# Side-chain changes in a minibinder against dihydropteroate synthase

The target was bacterial dihydropteroate synthase.

Target sequence: MHIPHQFICGKYQLDLTRPHVMGIVNVTPDSFSDGGRYASTELAVSHALQLAAEGADILDIGGESTRPNATPVGLEEELSRVIPVIERLAKEVEVPLSIDTYKPEVMREAVKAGAAIINDIRGLQEPGAVAVAAETNAGICIMHMQGTPQTMQQNPVYEDVVAEVRAFLLERLQACEAAGIPAERIVLDPGFGFGKRTVHNIALLNGLPDILELGRPLLVGLSRKSVLGQIVGSDVDQRLHASLAASVIAAMKGGRIIRVHDVKATVDALKVVNAVVTA

Starting binder sequence: DDADIDIDLDLLRRQARRQLAAAGDDDDDGYYQIDEMVYYLRQLARRTRRARRRGDRRRYDELRELFLGVLELLYDEFGLTEEEREEVRRRR

Predicted structure:
Amino acid sequence: MHIPHQFICGKYQLDLTRPHVMGIVNVTPDSFSDGGRYASTELAVSHALQLAAEGADILDIGGESTRPNATPVGLEEELSRVIPVIERLAKEVEVPLSIDTYKPEVMREAVKAGAAIINDIRGLQEPGAVAVAAETNAGICIMHMQGTPQTMQQNPVYEDVVAEVRAFLLERLQACEAAGIPAERIVLDPGFGFGKRTVHNIALLNGLPDILELGRPLLVGLSRKSVLGQIVGSDVDQRLHASLAASVIAAMKGGRIIRVHDVKATVDALKVVNAVVTA
Amino acid sequence: DDADIDIDLDLLRRQARRQLAAAGDDDDDGYYQIDEMVYYLRQLARRTRRARRRGDRRRYDELRELFLGVLELLYDEFGLTEEEREEVRRRR
């Protein structure tokens, strides 16, 4: 199986012949009080710099929780959280910055501020999202989710989760290409834990090669998720080893961007993967 | 003088995690956020105390205010009650 290896994202051209690590940076709320706004930005920047020093290839900046029960964040609030962080990091790190958002206005402003990748859990389904992505030269990560963050875990049902996720991602890929976004700017994400039961997530991990047949690199995010806790019987803070195992499995099955909390450990694990597969 | 930053960070972590668990969230970046915020608070506390020992008043004030700001973010984000916030203060 030939794995597509070029990912063009703004001024960056990432060579995905080796797996890349995407480090997660969640920006805390309270952007409008003097102390809260300063502290939120300093915390996020400090964390992102640590992840870069640990070897993250991409830093993924998010200002809105995707938790099933999270309160939605308004446009102005989300902007006030993420834009200062992106502006600071664009001057201080060499790796591409990703904006984790589904709002077209946030995509536009984040790219202006220095983001090179748009990471959208809603597969660019928001009105105007495809158009905004097409106006930029950013890389695009499009993800499958059944439902919304608020509804996705209520009753997720699939006849064949691998086939259904693949069909969804194909349709979204085609929508992006029809809008003039070149294939080399697009990666696909099966959306582990987003509207899926444990059996669905296991089937998707096993079926990554089937999704790879769409001809685009895959982004995989399994870090610390409840499916791992259900497999090994552990709480979230005991999931490092399971997360590393899932990351290695994903990379061996063709995953090329691995989205994680534990950057240093994952970088080390994926160096072993790369040494083996290139022997 | 360091009373404002004399916080039981282990208890704070446990309280925040309990609040998050009570909200019923799963697959949650929130647990990771709690750990990262507590880690940062620990480093800030160490740096603040060091600045005080060195007599660096400006640096001390900056770090102390940052510590308190991050602490307030954690309290608000994870919904700690006034009783819980009082519990983590090492009373002095």

None of these binders was made or assayed; all structures and binding effects were predicted.

## Gln33Tyr

The Gln33Tyr variant was predicted to bind far more weakly than the starting design, which remained the current lead. Gln33, in binder helix 2, had only grazed target Asn26, Thr28 and Arg67. The tyrosine hydrogen-bonded to target Thr28 and packed against it and Leu43. These added contacts did not explain the decline, although the rigid ring may have been hard to accommodate.

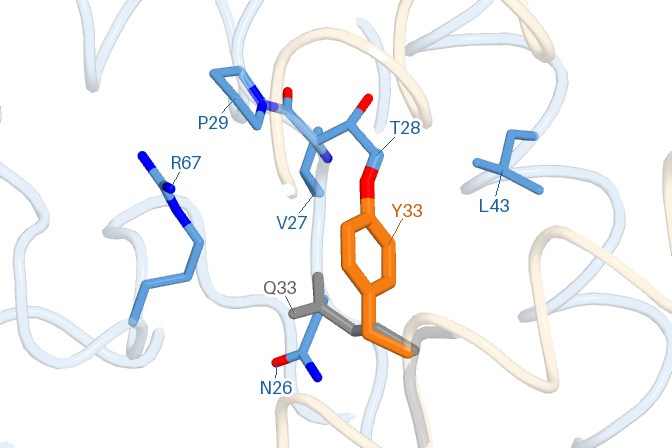
Gln33Tyr near target Asn26, Thr28, Leu43 and Arg67, with the old side chain in gray, the new one in orange and target residues in blue. These views use one predicted model apiece and draw its polar contacts as dashes; the text counts only contacts that most of the models share.

## Gly69Met

The takeaway for Gly69Met was that predicted binding held about steady. Gly69, in binder helix 3, had made marginal contact with target Ala39, whereas methionine reached target Gly35 and Tyr38. Elsewhere, binder Glu36 lost its hydrogen bond to target His47. The extra packing brought no evident net benefit, and glycine was retained.

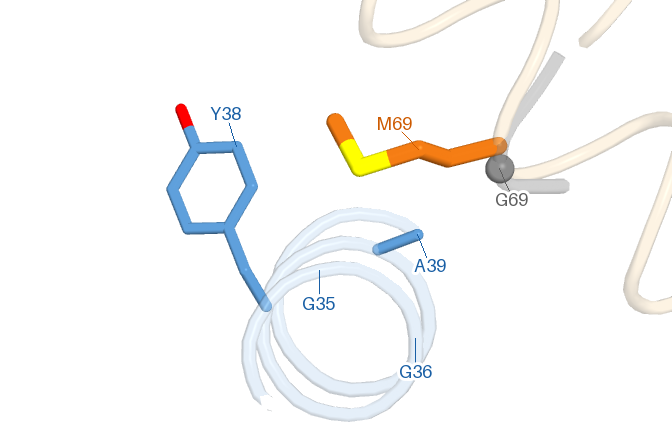
Gly69Met beside target Gly35, Gly36, Tyr38 and Ala39.

## Tyr40Leu

One change was made to the binder, Tyr40Leu, and the predicted outcome for binding was a steep decline. Tyr40, in helix 2, had rested against Leu43 and Ser46 on a target helix. With leucine, the binder could not be placed reliably on the target. Hydrophobicity alone therefore seemed insufficient, and the reach, flat ring or hydroxyl of tyrosine may have mattered. The change was discarded.

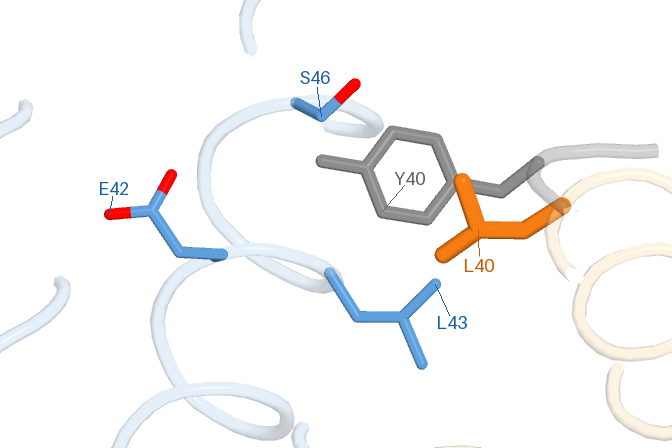
Tyr40Leu beside target Glu42, Leu43 and Ser46.

## Asp27Glu and Tyr40Arg

The variant combining Asp27Glu and Tyr40Arg was expected to bind much more weakly than the current lead. It gave no dependable binding arrangement and was dropped. Asp27, in a binder loop, had made no persistent target contact, while arginine put a flexible, charged side chain where a ring had covered target Leu43. The leucine result made loss of binder Tyr40 the likelier cause, but the changes were not separated.

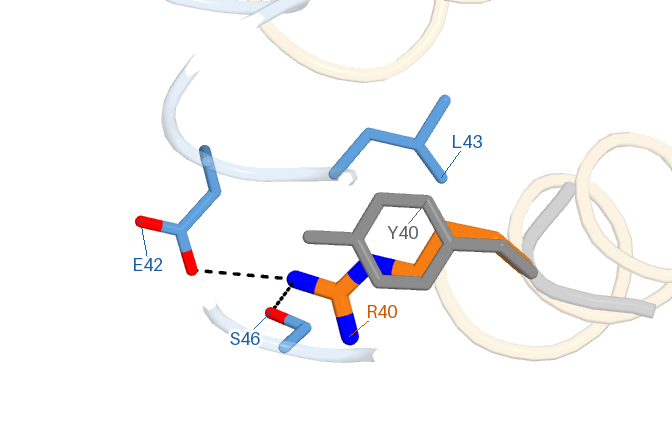
Tyr40Arg beside target Glu42, Leu43 and Ser46.

## Arg13Gln and Asp29Glu

For Arg13Gln with Asp29Glu, modelled binding deteriorated sharply. In binder helix 1, neutral glutamine gave up the salt bridge from Arg13 to target Asp237. In helix 2, Asp29 had hydrogen-bonded to target His261, but the longer glutamate lay against target Thr66 and Arg67.

The binder also shifted. Its Arg17 gained contact with target Val236, and its Asp28 with target Lys225 and Ser226. However, binder Asp25 lost its salt bridge to target Arg67, and binder Tyr32 lost hydrogen bonds to target His47 and the His261 backbone. Either change could have contributed, and neither was kept.

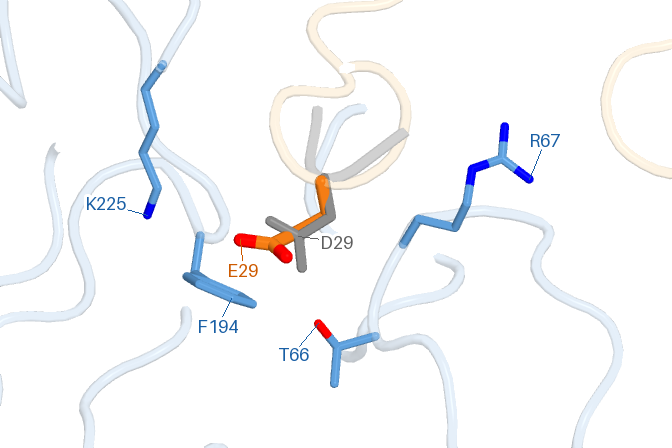
Asp29Glu near target Thr66, Arg67, Phe194 and Lys225, with the old binder superimposed on the new pose.

## Glu77Tyr

The binder received Glu77Tyr, and the predicted outcome was an improvement in binding. Glu77, in helix 3, had packed only against target Pro29. Tyrosine kept that contact and extended to another target loop, packing against Ser65 and Arg67. It hydrogen-bonded to the serine and, through its own backbone, to the arginine.

Elsewhere, binder Asp28 gained packing against target Lys225, while binder Tyr32 and Glu36 lost their hydrogen bonds to target His47. A broad ring with a polar tip plausibly suited a surface combining proline with polar loop residues. This variant became the current lead.

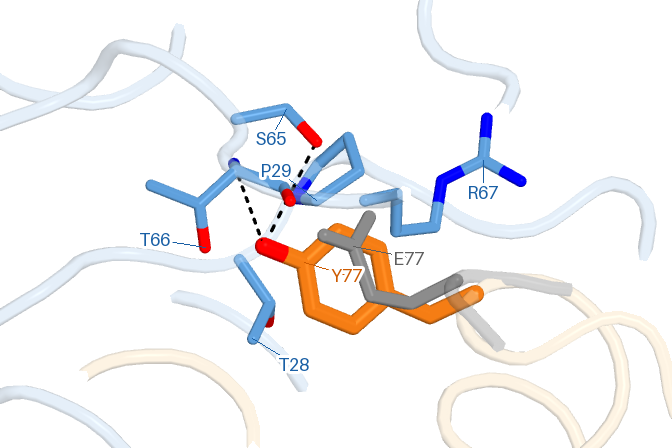
Glu77Tyr among target Thr28, Pro29, Ser65, Thr66 and Arg67.

## Ala21Val

The Ala21Val variant was predicted to bind more weakly than the current lead and was set aside. Neither residue at this helix 1 position contacted the target consistently. Binder Asp29 gained a hydrogen bond to target Asn26, but binder Asp28 and Tyr32 lost their packing against target Lys225 and Arg224, respectively. Valine is branched and less favorable in helices than alanine, so it may have disturbed the interface indirectly.

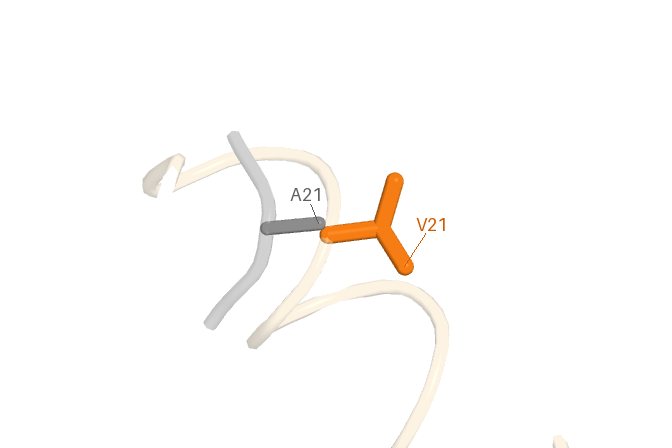
Ala21Val, with no target residue near enough to be drawn.

## Tyr40Glu and Tyr77Gln

The finding for Tyr40Glu with Tyr77Gln was that predicted binding deteriorated greatly. Binder Glu40 still touched target Leu43 and hydrogen-bonded to Ser46, but no longer packed against target Glu42, whose like charge may have repelled it. Binder Gln77 exchanged the contacts with target Pro29, Ser65 and Arg67 for a hydrogen bond to the target Asp30 backbone. Binder Asp28 also lost its bond to the target Lys225 backbone. New hydrogen bonds apparently could not replace the combined aromatic packing, and both tyrosines stayed.

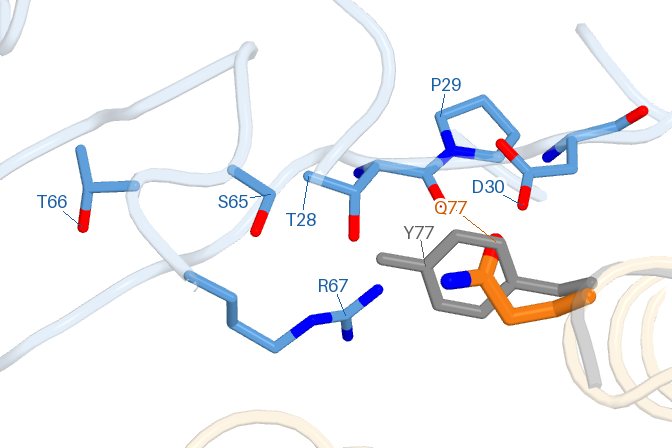
Tyr77Gln near target Pro29, Asp30, Ser65 and Arg67.

## Asp27Leu

Asp27Leu was introduced into the binder, and the computed outcome for binding was a decline. The loop aspartate had brushed target Thr66, whereas leucine made no lasting contact. Binder Tyr32 regained its hydrogen bond to target His47. These small differences did not account for the result, though aspartate may have better suited the loop's shape or exposure. The change was not kept.

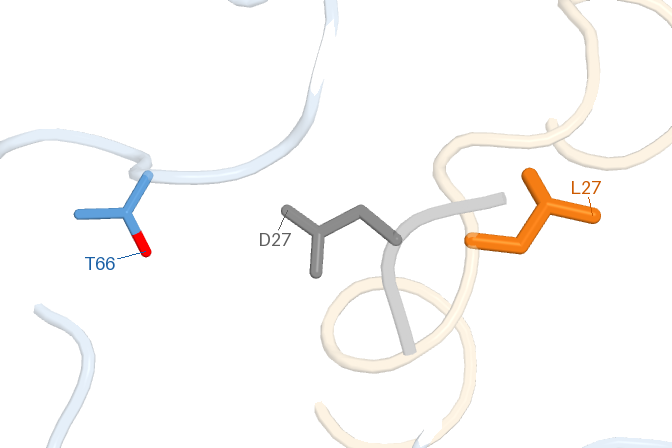
Asp27Leu beside target Thr66.

## Tyr40His and Leu66Tyr

The variant carrying Tyr40His and Leu66Tyr was expected to bind far more weakly than the current lead. Both original residues had gripped the same target helix, binder Tyr40 at Glu42, Leu43 and Ser46, and binder Leu66, from helix 3, at Tyr38, Ala39 and Glu42. With a smaller, more polar ring at position 40 and more bulk at 66, no reliable complex emerged. Their separate effects were unknown, and both were rejected.

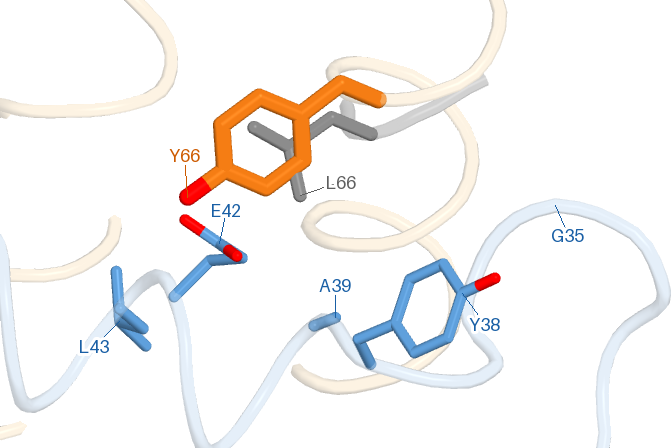
Leu66Tyr near target Tyr38, Ala39, Glu42 and Leu43.

## Leu20Phe and Asp28His

For Leu20Phe with Asp28His, the takeaway was weaker predicted binding. In binder helix 1, phenylalanine reached target Arg67, where leucine had made no regular contact. In helix 2, Asp28 had packed against target Arg224, Lys225 and Val236, hydrogen-bonded to the Lys225 and Ser226 backbone, and formed a salt bridge with Arg239. Histidine retained only the Val236 contact.

Binder Asp29, Tyr32 and Glu36 gained hydrogen bonds, but the Arg13 salt bridge disappeared, as did the packing of Tyr32 against target His47 and its bond to the His261 backbone. Removing a carboxylate from a basic patch was a plausible cause, though it was not isolated. Neither change was carried forward.

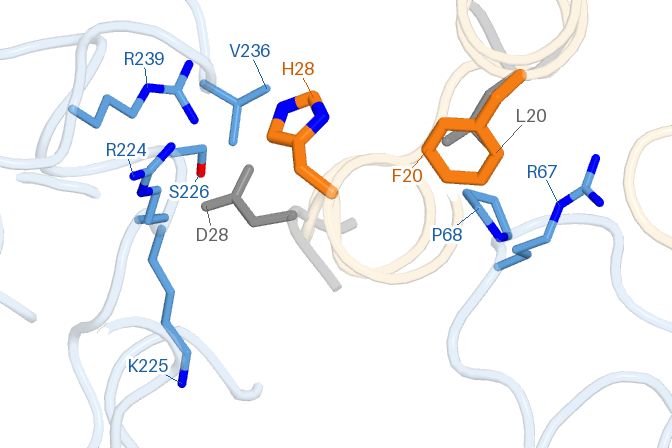
Asp28His and Leu20Phe near target Arg67, Arg224, Lys225, Ser226, Val236 and Arg239.

## Arg17Asn

A single change, Arg17Asn, was made, and the predicted outcome was a large decline in binding. Arg17, in binder helix 1, had formed a salt bridge with target Asp237, whereas the short, neutral asparagine had no stable partner on the target. Binder Arg13 lost its bridge to Asp237 too, and binder Asp28 lost its hold on target Lys225. A restored hydrogen bond from binder Glu36 to target His47 did not compensate. Arg17 appeared to anchor this whole region and was retained.

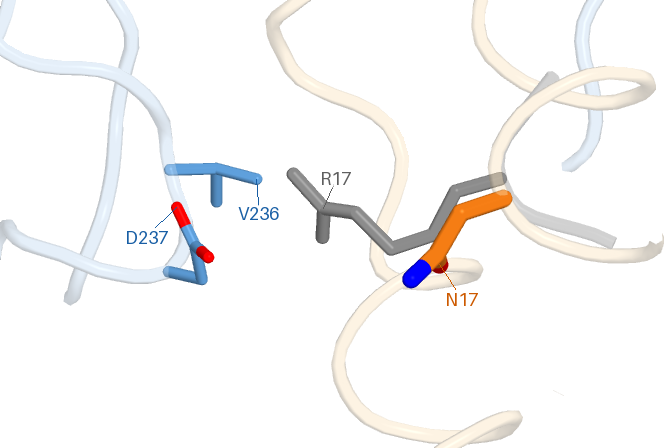
Arg17Asn beside target Val236 and Asp237.

## Asp27His and Leu66Asn

The variant with Asp27His and Leu66Asn was predicted to bind much more weakly than the current lead. Its position on the target could not be established with confidence. Polar asparagine was probably a poor substitute for leucine against target Tyr38 and Ala39. However, replacing binder Asp27 alone had already been unfavorable with leucine, so the loop change may have contributed. Both were discarded.

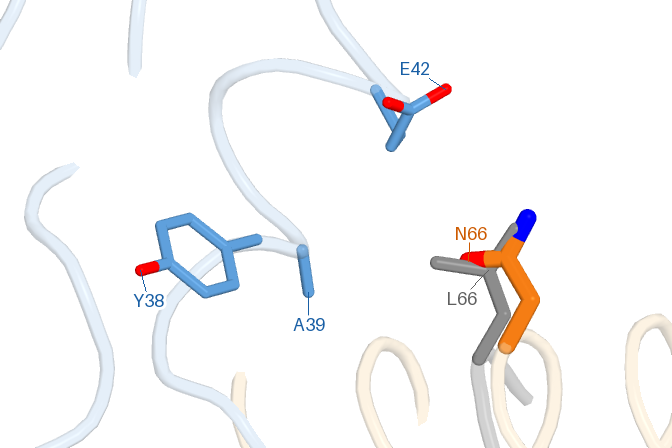
Leu66Asn beside target Tyr38, Ala39 and Glu42.

## Gly30Ala and Tyr39Arg

The result for Gly30Ala with Tyr39Arg was that predicted binding improved. Both positions lay in binder helix 2. Alanine lightly touched target Thr66, where glycine had made no consistent contact, and arginine lost the tyrosine's faint contact with target Gln50. The contacts thus explained little. Both new residues generally favor helices more than those they replaced, which may have steadied this segment, but neither could be credited alone. The variant became the current lead.

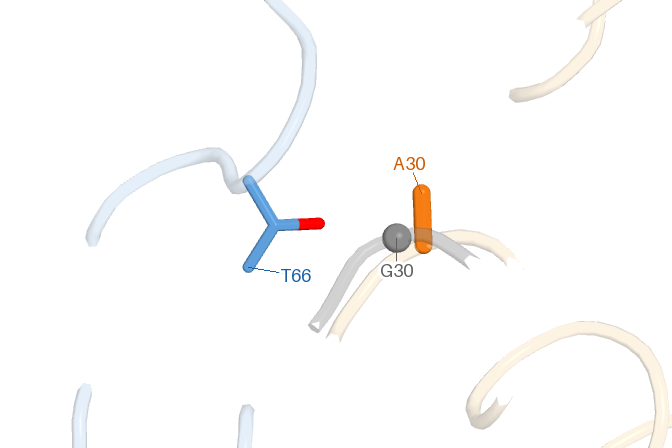
Gly30Ala beside target Thr66.

## Glu72Gln

The binder received Glu72Gln, and the predicted outcome for binding was essentially no change. Neither side chain at this helix 3 position engaged the target persistently, suggesting that its charge mattered little. Glutamate was retained.

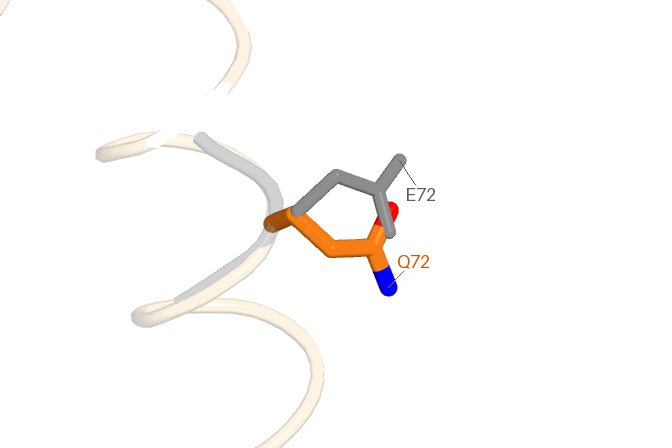
Glu72Gln, with no target residue close enough to be shown.

## Glu77Tyr, Gly30Ala and Tyr39Arg together

The best design carried Glu77Tyr, Gly30Ala and Tyr39Arg. It was predicted to bind far better than the starting design, and its interface was modelled with confidence.

Final binder sequence: DDADIDIDLDLLRRQARRQLAAAGDDDDDAYYQIDEMVRYLRQLARRTRRARRRGDRRRYDELRELFLGVLELLYDYFGLTEEEREEVRRRR

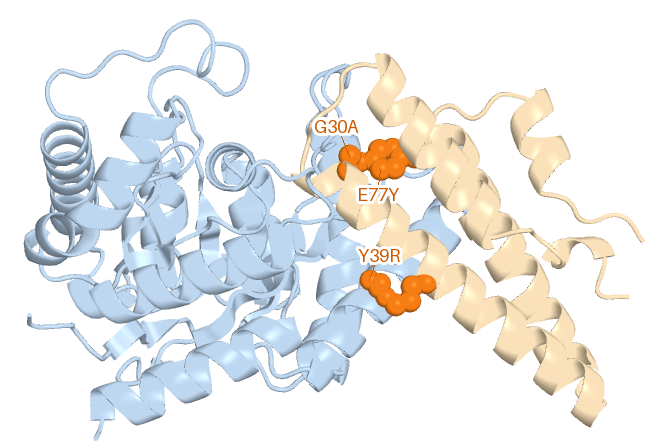
The final complex, with the target in pale blue, the binder in pale orange and the side chains changed from the start as orange spheres.

The predictions favored complementary charges in one region: arginines at binder positions 13 and 17 against target Asp237, and aspartate at 28 beside target Arg224 and Lys225. Along binder helix 2, Asp29 and Tyr32 hydrogen-bonded to target His261, Met37 covered target Thr28 and Leu43, and Tyr40 lay against the target helix. In binder helix 3, leucines at 66 and 73 packed around target Ala39, and tyrosine was favored at 77, spanning the target loops bearing Pro29 and Arg67. Binder Tyr32, Met37 and Leu73 were never varied, so their roles rested on contacts alone.

The predictions disfavored every variant that replaced binder Tyr40, as well as asparagine at 17, valine at 21, leucine at 27 and tyrosine at 33. Replacements at 13, 28, 29 and 66 also fared poorly, though only in pairs. Overall, they favored preserving the charged anchors and aromatic packing over simply adding contacts.